# Mutations in a minibinder against a Dyadobacter DUF2383 protein

A tryptophan marked one end of the helical binding site on the target, a DUF2383 domain-containing protein from Dyadobacter. From there, a hydrophobic strip ran between charged side chains.

Target sequence: MDNLPTFVTSIVRLWNVNQHREDLYKQAMALDNVGSLRKICSHGFISSLLFKKELQWVYDGIKCALSDGEIGSILGKKTEQNDASFFSAQDKLSIARILREQERRTIKLYKATLNAMNLSYDENQILTDHLEKLKDLDFNINRELINSYENFQPFQNPIA

Starting minibinder, 82 residues: MSAEELVEKLVQLLEKLVKDADEEIAENPGNTKEILRKFWKKFKKIVEKNLDKLADIDDDDPEFLEIFLEIIKDFADKIRIA

This is the structural model for those sequences.
Amino acid sequence: MDNLPTFVTSIVRLWNVNQHREDLYKQAMALDNVGSLRKICSHGFISSLLFKKELQWVYDGIKCALSDGEIGSILGKKTEQNDASFFSAQDKLSIARILREQERRTIKLYKATLNAMNLSYDENQILTDHLEKLKDLDFNINRELINSYENFQPFQNPIA
Amino acid sequence: MSAEELVEKLVQLLEKLVKDADEEIAENPGNTKEILRKFWKKFKKIVEKNLDKLADIDDDDPEFLEIFLEIIKDFADKIRIA
């Protein structure tokens, strides 16, 4: 219980990273040159939107245990606010790499939060469900990268 | 079913879901959290199912996909979890 300000800080950090994910996926899926990546980006955008609402739910459930000074200190921390408009100059593979790097950073942050915090059952389940969906997105983006490098070799016989 | 018809049907489903949630909260404001959790779970299922359906439609027009996603964002904002 003595770690409540640290827990709230972690939840706000997760919310902010999901806001960044939302912005990236929205811009990526609107580009003409993403092809099959567009479907993955739509799922990424939706996941980021839903995750933010669930994290806000967790935040709202615990914030009233903090003083106004503690809340002000937590919310005063800046997050990176990069404009993803540079996607317009990128090809599909570069876009996929950027998105995958973002998801890998997000996955790392969720793992750190789950390992470091003493979470309730419901909070743990929420973050674990987020982590599993993030891993699925990372896997799907990686498949797009692998398929492009292999010149579309969809079938391989691993036993000869 | 066209992508436009799917989006129209989705809007109707989501409007009913939000209206039902608001009515239930108005009748039982002390249970607001539990009511919102129930309707949020229904909302997530509707969203995930219909995103998959849109992806199955041969008309993969990014404009309809973008319209669909903005509609979902607007309805998510209407379901106040605080």
């Amino acid at each position: 219980m003595d770690n409540l300000p640290t827990f709230v800080t972690s939840i706000v950090r997760l919310w902010n990273v999901n806001q960044h994910r939302e912005d990236l996926y929205k811009q990526a899926m609107a580009l003409d040159n993403v092809g099959s990546l567009r479907k993955i980006c739509s799922h990424g955008f939706i996941s980021s939107l839903l995750f933010k609402k669930e994290l806000q739910w967790v935040y709202d459930g615990i914030k009233c245990a903090l003083s106004d000074g503690e809340i002000g200190s937590i919310l005063g921390k800046k997050t990176e606010q990069n404009d993803a408009s540079f996607f317009s100059a990128q090809d599909k593979l570069s876009i996929a790499r950027i998105l995958r790097e973002q998801e890998r950073r997000t996955i790392k942050l969720y793992k750190a939060t789950l390992n470091a915090m003493n979470l309730s059952y419901d909070e743990n389940q929420i973050l674990t469900d987020h982590l599993e969906k993030l891993k699925d997105l990372d896997f799907n983006i990686n498949r797009e990268l692998i398929n492009s490098y292999e010149n579309f070799q969809p079938f391989q016989n691993p036993i000869a | 079913m066209s992508a436009e018809e799917l989006v129209e049907k989705l809007v109707q489903l989501l409007e009913k879901l939000v209206k039902d949630a608001d009515e239930e909260i108005a009748e039982n404001p002390g249970n607001t959290k539990e009511i919102l959790r129930k309707f949020w779970k229904k909302f997530k299922k509707i969203v995930e199912k219909n995103l998959d359906k849109l992806a199955d439609i041969d008309d993969d027009d990014p404009e309809f996909l973008e319209i669909f996603l903005e509609i979902i964002k607007d309805f998510a904002d209407k379901i106040r979890i605080a």

All structures and outcomes came from computational prediction, and none was measured in an experiment. Each design was compared with the reference, meaning the best design up to that point. Mutations always refer to the binder.

1. p.Lys33Tyr/p.Leu36Ser/p.Ile81Glu changed two helix 2 residues outside the interface and a loop isoleucine that lay against target Lys53 and Trp57. Predicted binding was far weaker. In a different pose, Tyr33 met target Trp57 and Gly61, Ser36 also met Trp57, and Glu81 disengaged. Losing the loop's hydrophobic contact or disturbing the helix packing may have contributed.

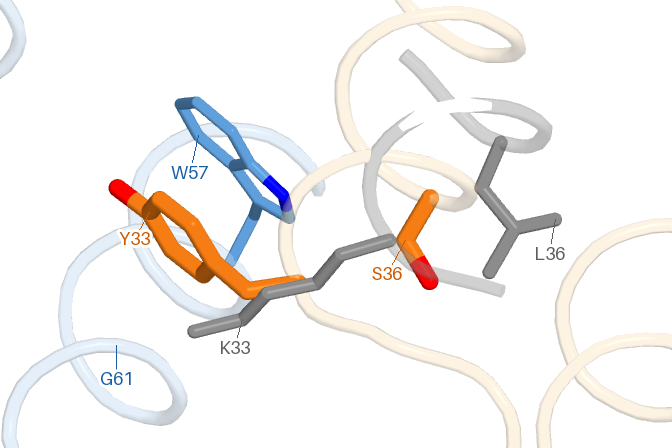
p.Lys33Tyr/p.Leu36Ser, with old side chains in gray, new ones in orange, and target Trp57 and Gly61 in blue. The close-ups each come from a single predicted structure, whose polar contacts are dashed; the text follows the consensus of the predictions, so the two can differ.

2. p.Lys33Phe/p.Asp52Asn replaced, in helix 2, the unengaged lysine and an aspartate that grazed target His43. Predicted affinity was about the same, so the starting design remained the reference. Phe33 found no partner, while Asn52 hydrogen-bonded to target His43, apparently for little net gain.

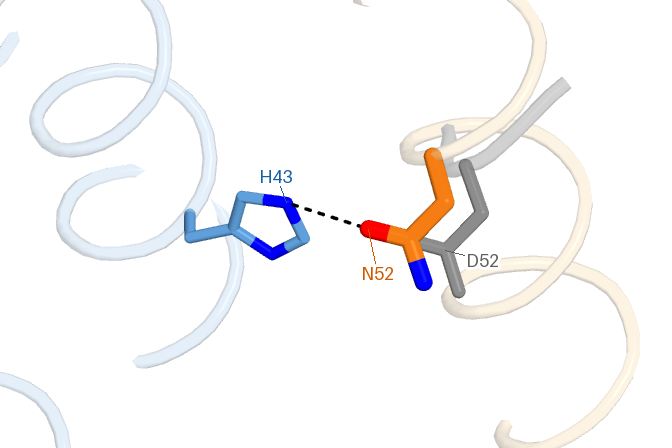
p.Asp52Asn beside target His43.

3. p.Ala21Met/p.Leu69Glu altered a helix 1 alanine away from the interface and a helix 3 leucine resting on target Met29, Ser42, Phe45 and Ile46. Predicted binding was stronger, and this design became the reference. Glu69 formed a salt bridge with target Lys26 and touched Phe45 and Leu49, though it approached the like-charged Glu22. Met21 stayed off the target. Either the new bridge or an effect of methionine within the binder could have been responsible.

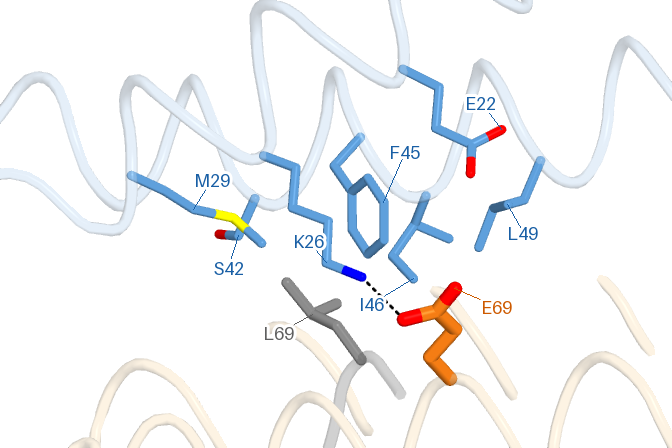
p.Leu69Glu among target Glu22, Lys26, Met29, Phe45 and Leu49.

4. p.Glu48Val/p.Leu51Asn removed, from helix 2, a salt bridge to target Lys133 and a leucine touching target Ser42, His43 and Ile46. The modelled interaction was essentially unchanged, and the reference stood. Val48 had no partner. Asn51 kept contact with target Ile46 and hydrogen-bonded to the Ser42 backbone, perhaps offsetting the lost packing.

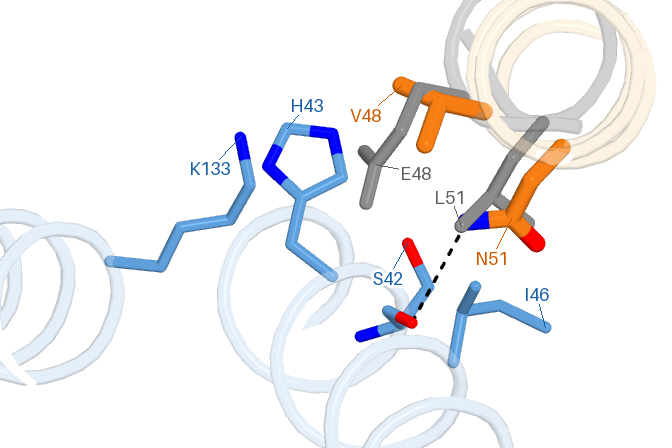
p.Glu48Val/p.Leu51Asn with target Ser42, His43, Ile46 and Lys133.

5. p.Glu48Ile/p.Ile81Val replaced the same bridging glutamate and shortened the loop residue on target Trp57. Predicted affinity held level, and neither mutation was kept. Ile48 brushed target His43 and Ile46, and Val81 still reached target Trp57. The bridge again looked dispensable, as solvent-exposed ion pairs often are.

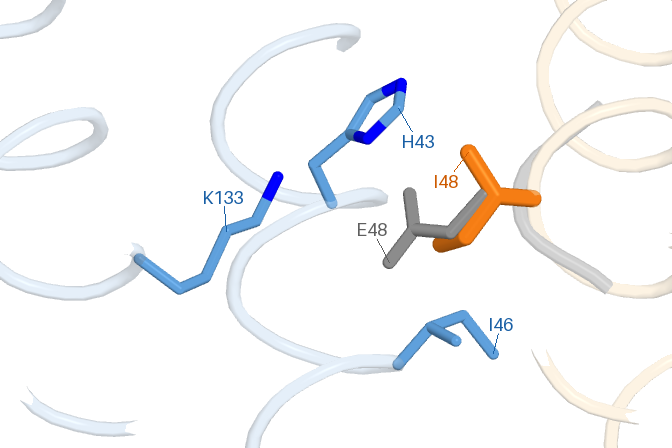
p.Glu48Ile near target His43, Ile46 and Lys133.

6. p.Glu34Asp/p.Glu48Lys/p.Asp56Asn changed three helix 2 acids: the first was unengaged, and the others paired with target Lys133 and Lys39, respectively. This design was expected to be a far weaker binder. It could not be placed reliably on the target, so its contacts were unknown. A more positive surface facing those lysines was one possible cause.

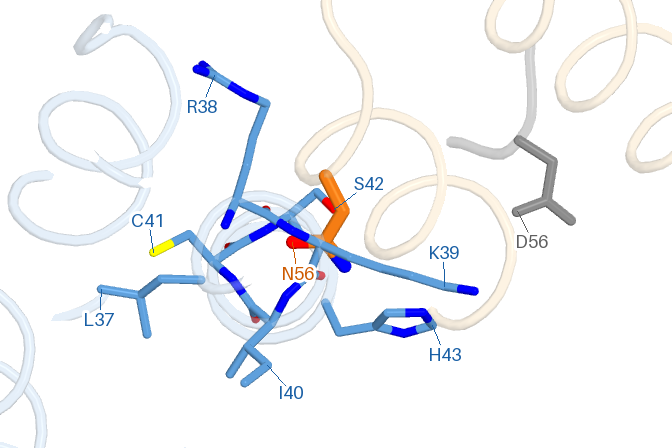
p.Asp56Asn, with the variant laid onto the reference pose, near target Arg38, Lys39, Ser42 and His43.

7. p.Glu34Lys/p.Glu69Gln reversed the unengaged helix 2 charge and neutralized the glutamate that bridged to target Lys26 and touched Phe45 and Leu49. Predicted affinity was lower. Lys34 made no contact, Gln69 retained only target Phe45, and binder Ala55 and Asp56 lost target Lys39. The lost salt bridges may have mattered, but neither mutation was tested alone.

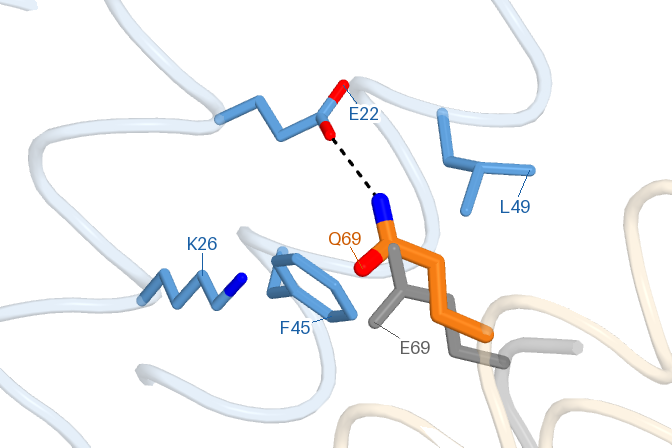
p.Glu69Gln with target Glu22, Lys26, Phe45 and Leu49.

8. p.Asp77Pro/p.Arg80Phe/p.Ala82Lys replaced a helix 3 aspartate paired with target Lys53, a loop arginine paired with target Asp60, and the free terminal alanine. The set was predicted to weaken binding. Phe80 lay against target Lys53 and Trp57, while Pro77 and Lys82 made no lasting contact. The aromatic packing probably failed to repay the lost bridges and the strain of a proline in a helix.

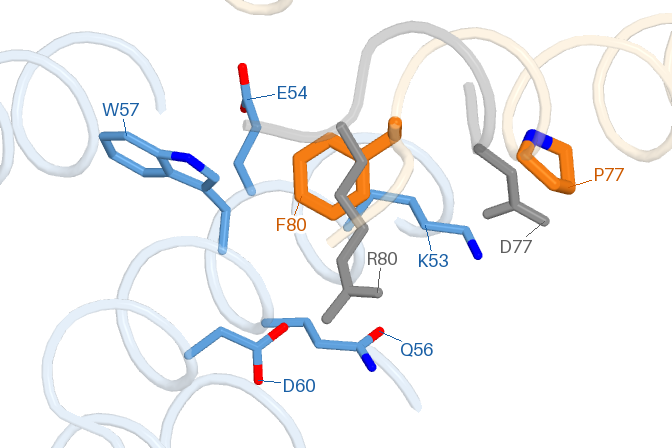
p.Asp77Pro/p.Arg80Phe near target Lys53, Trp57 and Asp60.

9. p.Ala76Val/p.Ile79Phe enlarged a helix 3 alanine on target Lys53 and a loop isoleucine that skimmed target Trp57. The modelled interaction got stronger, giving a new reference. The pose shifted, with Val76 still against target Lys53 and the Phe79 backbone hydrogen-bonding to that lysine. Together, the larger hydrophobic side chains may have seated this end of the binder better.

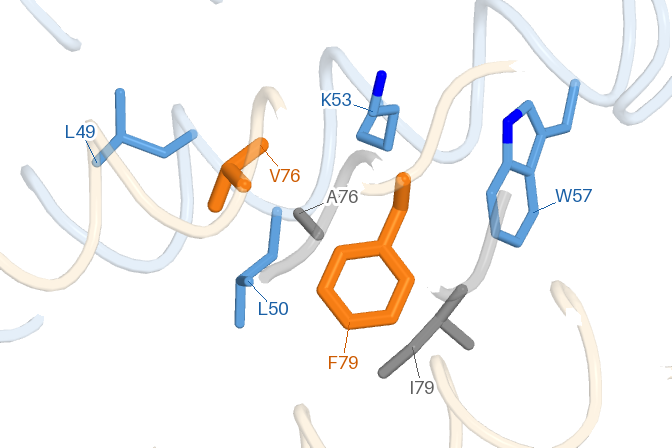
p.Ala76Val/p.Ile79Phe with target Leu49, Leu50, Lys53 and Trp57.

10. p.Asp58Met/p.Glu66Tyr/p.Glu69Leu removed a free loop acid and two in helix 3. Glu66 had grazed target Lys26, while Glu69 had bridged to it, hydrogen-bonded to target Ser42 and touched Met29, Phe45 and Ile46. Predicted binding was similar, and the reference stayed. Met58 was unengaged, Tyr66 remained marginal, and Leu69 covered the same patch without the bridge. Hydrophobic packing apparently could substitute for the polar bonds.

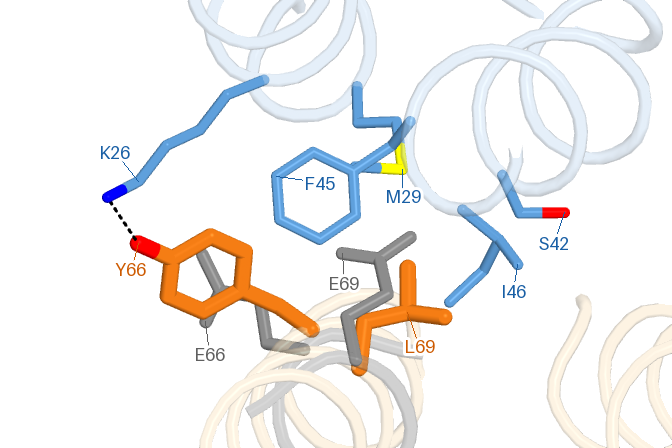
p.Glu66Tyr/p.Glu69Leu with target Lys26, Met29, Ser42, Phe45 and Ile46.

11. p.Leu36Lys/p.Glu70Ala changed a helix 2 leucine outside the interface and a helix 3 glutamate just within reach of target Lys26. Predicted affinity hardly moved, and the pair was dropped. The pose shifted, but neither new residue engaged the target, consistent with both being peripheral here.

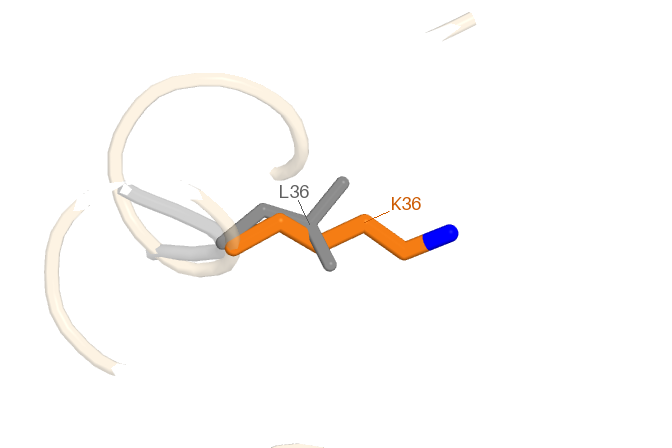
p.Leu36Lys, with the old binder laid onto the new pose and no target residue near enough to draw.

12. p.Glu69Lys/p.Ile81Val reversed the charge paired with target Lys26 and trimmed a loop residue that was by then off the target. Predicted binding was weaker. Val81 stayed unengaged, while Lys69 sat near target Lys26 and kept only its Phe45 packing. Repulsion between the lysines was a plausible cause, since Val81 had been tolerated in design 5.

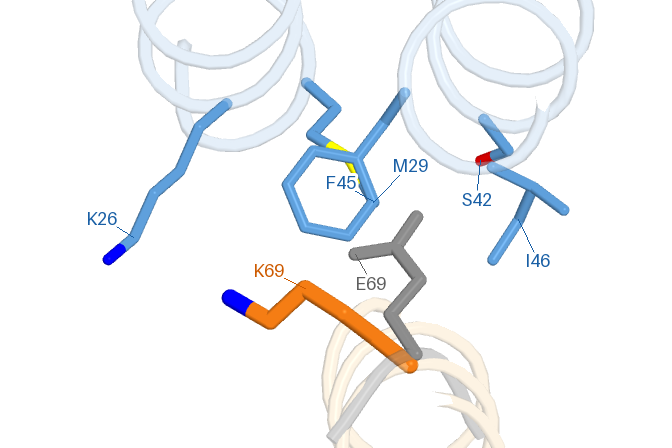
p.Glu69Lys near target Lys26, Met29 and Phe45.

13. p.Lys33Arg/p.Ile81Met made conservative swaps at two unengaged positions, in helix 2 and the terminal loop. No clear change in affinity was predicted, and the reference held. Arg33 remained free and Met81 reached target Trp57, a contact that seemed to add little.

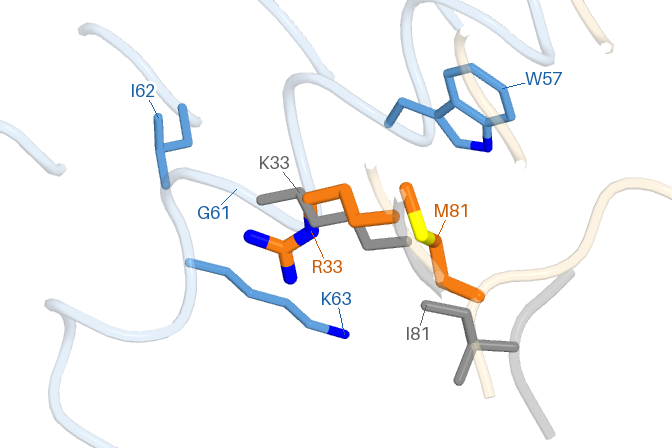
p.Lys33Arg/p.Ile81Met near target Trp57 and Gly61.

14. p.Lys44Leu/p.Asp59Trp replaced a helix 2 lysine salt-bridged to target Glu54 and a loop aspartate at the fringe of target Arg38 and Lys39. The modelled interaction got far weaker. Leu44 met target Leu50, Trp59 settled on target Met29, Phe45 and Ile46, and in the shifted pose binder Trp40 lost target Leu50 and Lys53. The missing bridge, the bulky new ring or both may have pulled the binder out of register.

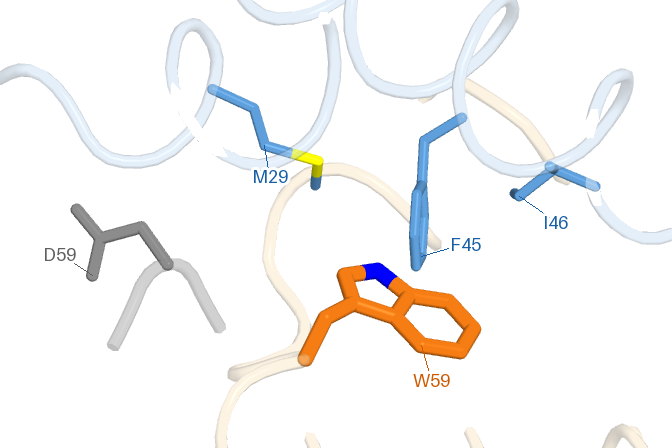
p.Asp59Trp, with the old binder laid onto the new pose, by target Met29, Phe45 and Ile46.

15. p.Lys33Glu/p.Glu69Phe/p.Arg80Thr changed two basic residues then without partners and the glutamate bridging to target Lys26. Predicted binding was comparable, so nothing was carried forward. Glu33 stayed free, Thr80 brushed target Lys53, and Phe69 covered target Met29, Ser42, Phe45 and Ile46. As with leucine, nonpolar contact seemed to compensate for the bridge.

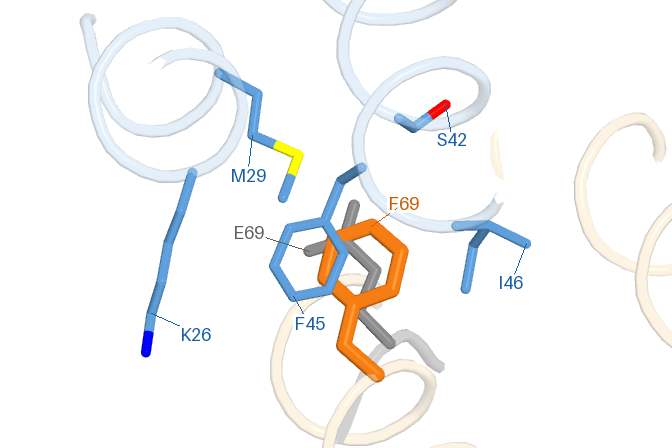
p.Glu69Phe with target Lys26, Met29, Ser42, Phe45 and Ile46.

16. p.Ala55Leu/p.Glu69Gln/p.Phe79Trp neutralized that glutamate and enlarged a helix 2 and a loop residue, whose backbones hydrogen-bonded to target Lys39 and Lys53, respectively. Predicted affinity was higher, and this design became the reference. Leu55 lay against target Lys39 and Ser42, Gln69 touched target Met29 and Phe45, and Trp79 kept the backbone bond. Binder Leu51 and Leu65 gained target Ser42, and binder Asp52 bonded to target His43. Tighter packing there may have helped, although no mutation was isolated. Gln69 had also appeared in design 7, so its value probably depended on context.

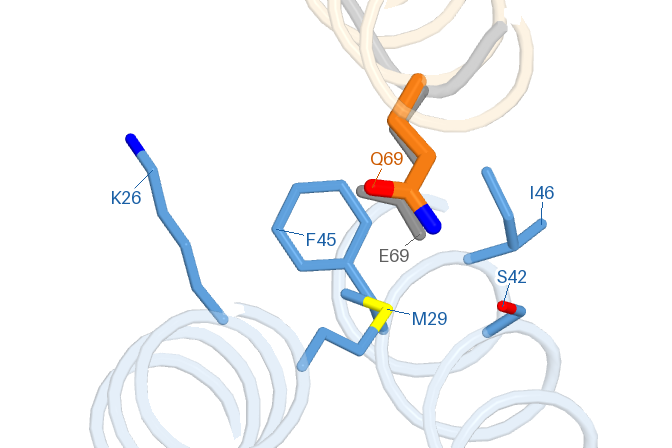
p.Glu69Gln among target Lys26, Met29, Ser42, Phe45 and Ile46.

17. p.Leu65Lys/p.Val76Phe changed two helix 3 residues, the leucine on target Arg38 and Ser42 and the valine on target Leu49 and Lys53. The result was expected to be a much weaker binder. Lys65 retained only target Arg38. Phe76 touched target Leu49 and Leu50 and kept a backbone bond to Lys53, while binder Lys73 lost target Leu49. A positive charge beside arginine, crowding by the ring, or both could have been the cause.

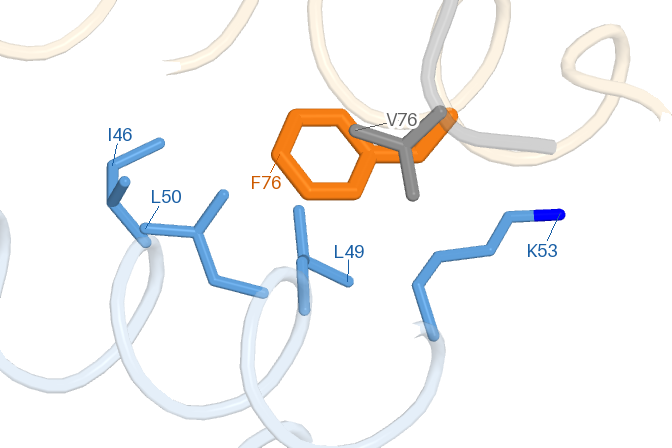
p.Val76Phe with target Ile46, Leu49, Leu50 and Lys53.

Design 16 was the best overall, with a confidently modelled interface and far stronger predicted binding than the start. It carried p.Ala21Met/p.Ala55Leu/p.Leu69Gln/p.Ala76Val/p.Ile79Trp.

Final sequence: MSAEELVEKLVQLLEKLVKDMDEEIAENPGNTKEILRKFWKKFKKIVEKNLDKLLDIDDDDPEFLEIFQEIIKDFVDKWRIA

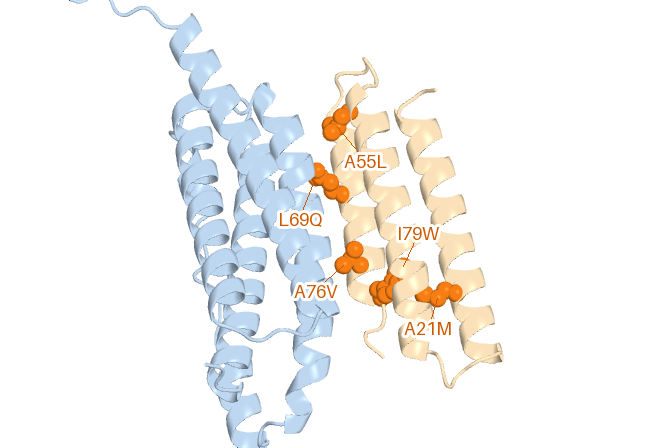
The final complex, with the target pale blue, the binder pale orange and the side chains that differ from the start as orange spheres.

The predictions favored a binder whose helices 2 and 3 covered the target's hydrophobic strip. Binder Trp40 spanned target Leu50, Lys53, Glu54 and Trp57. Binder Leu51, Phe68 and Ile72 surrounded target Ile46, and leucines at binder positions 55 and 65 flanked target Ser42. Near target Lys53, the favored combination was a compact hydrophobic residue at binder position 76 and an aromatic at 79. Salt bridges lined the edges, joining binder Lys44, Asp60 and Lys73 to target Glu54, Arg38 and Glu22, respectively. Binder position 48 tolerated losing its bridge, and position 69 accepted glutamate, leucine, phenylalanine or, in one context, glutamine.

The predictions disfavored designs with lysine at binder positions 48, 65 or 69, which faced basic target residues. They also disfavored those with Pro77, Phe76, Glu81, or Leu44 together with Trp59 in the binder. Each of these came with other mutations, so the individual warnings remain inferences.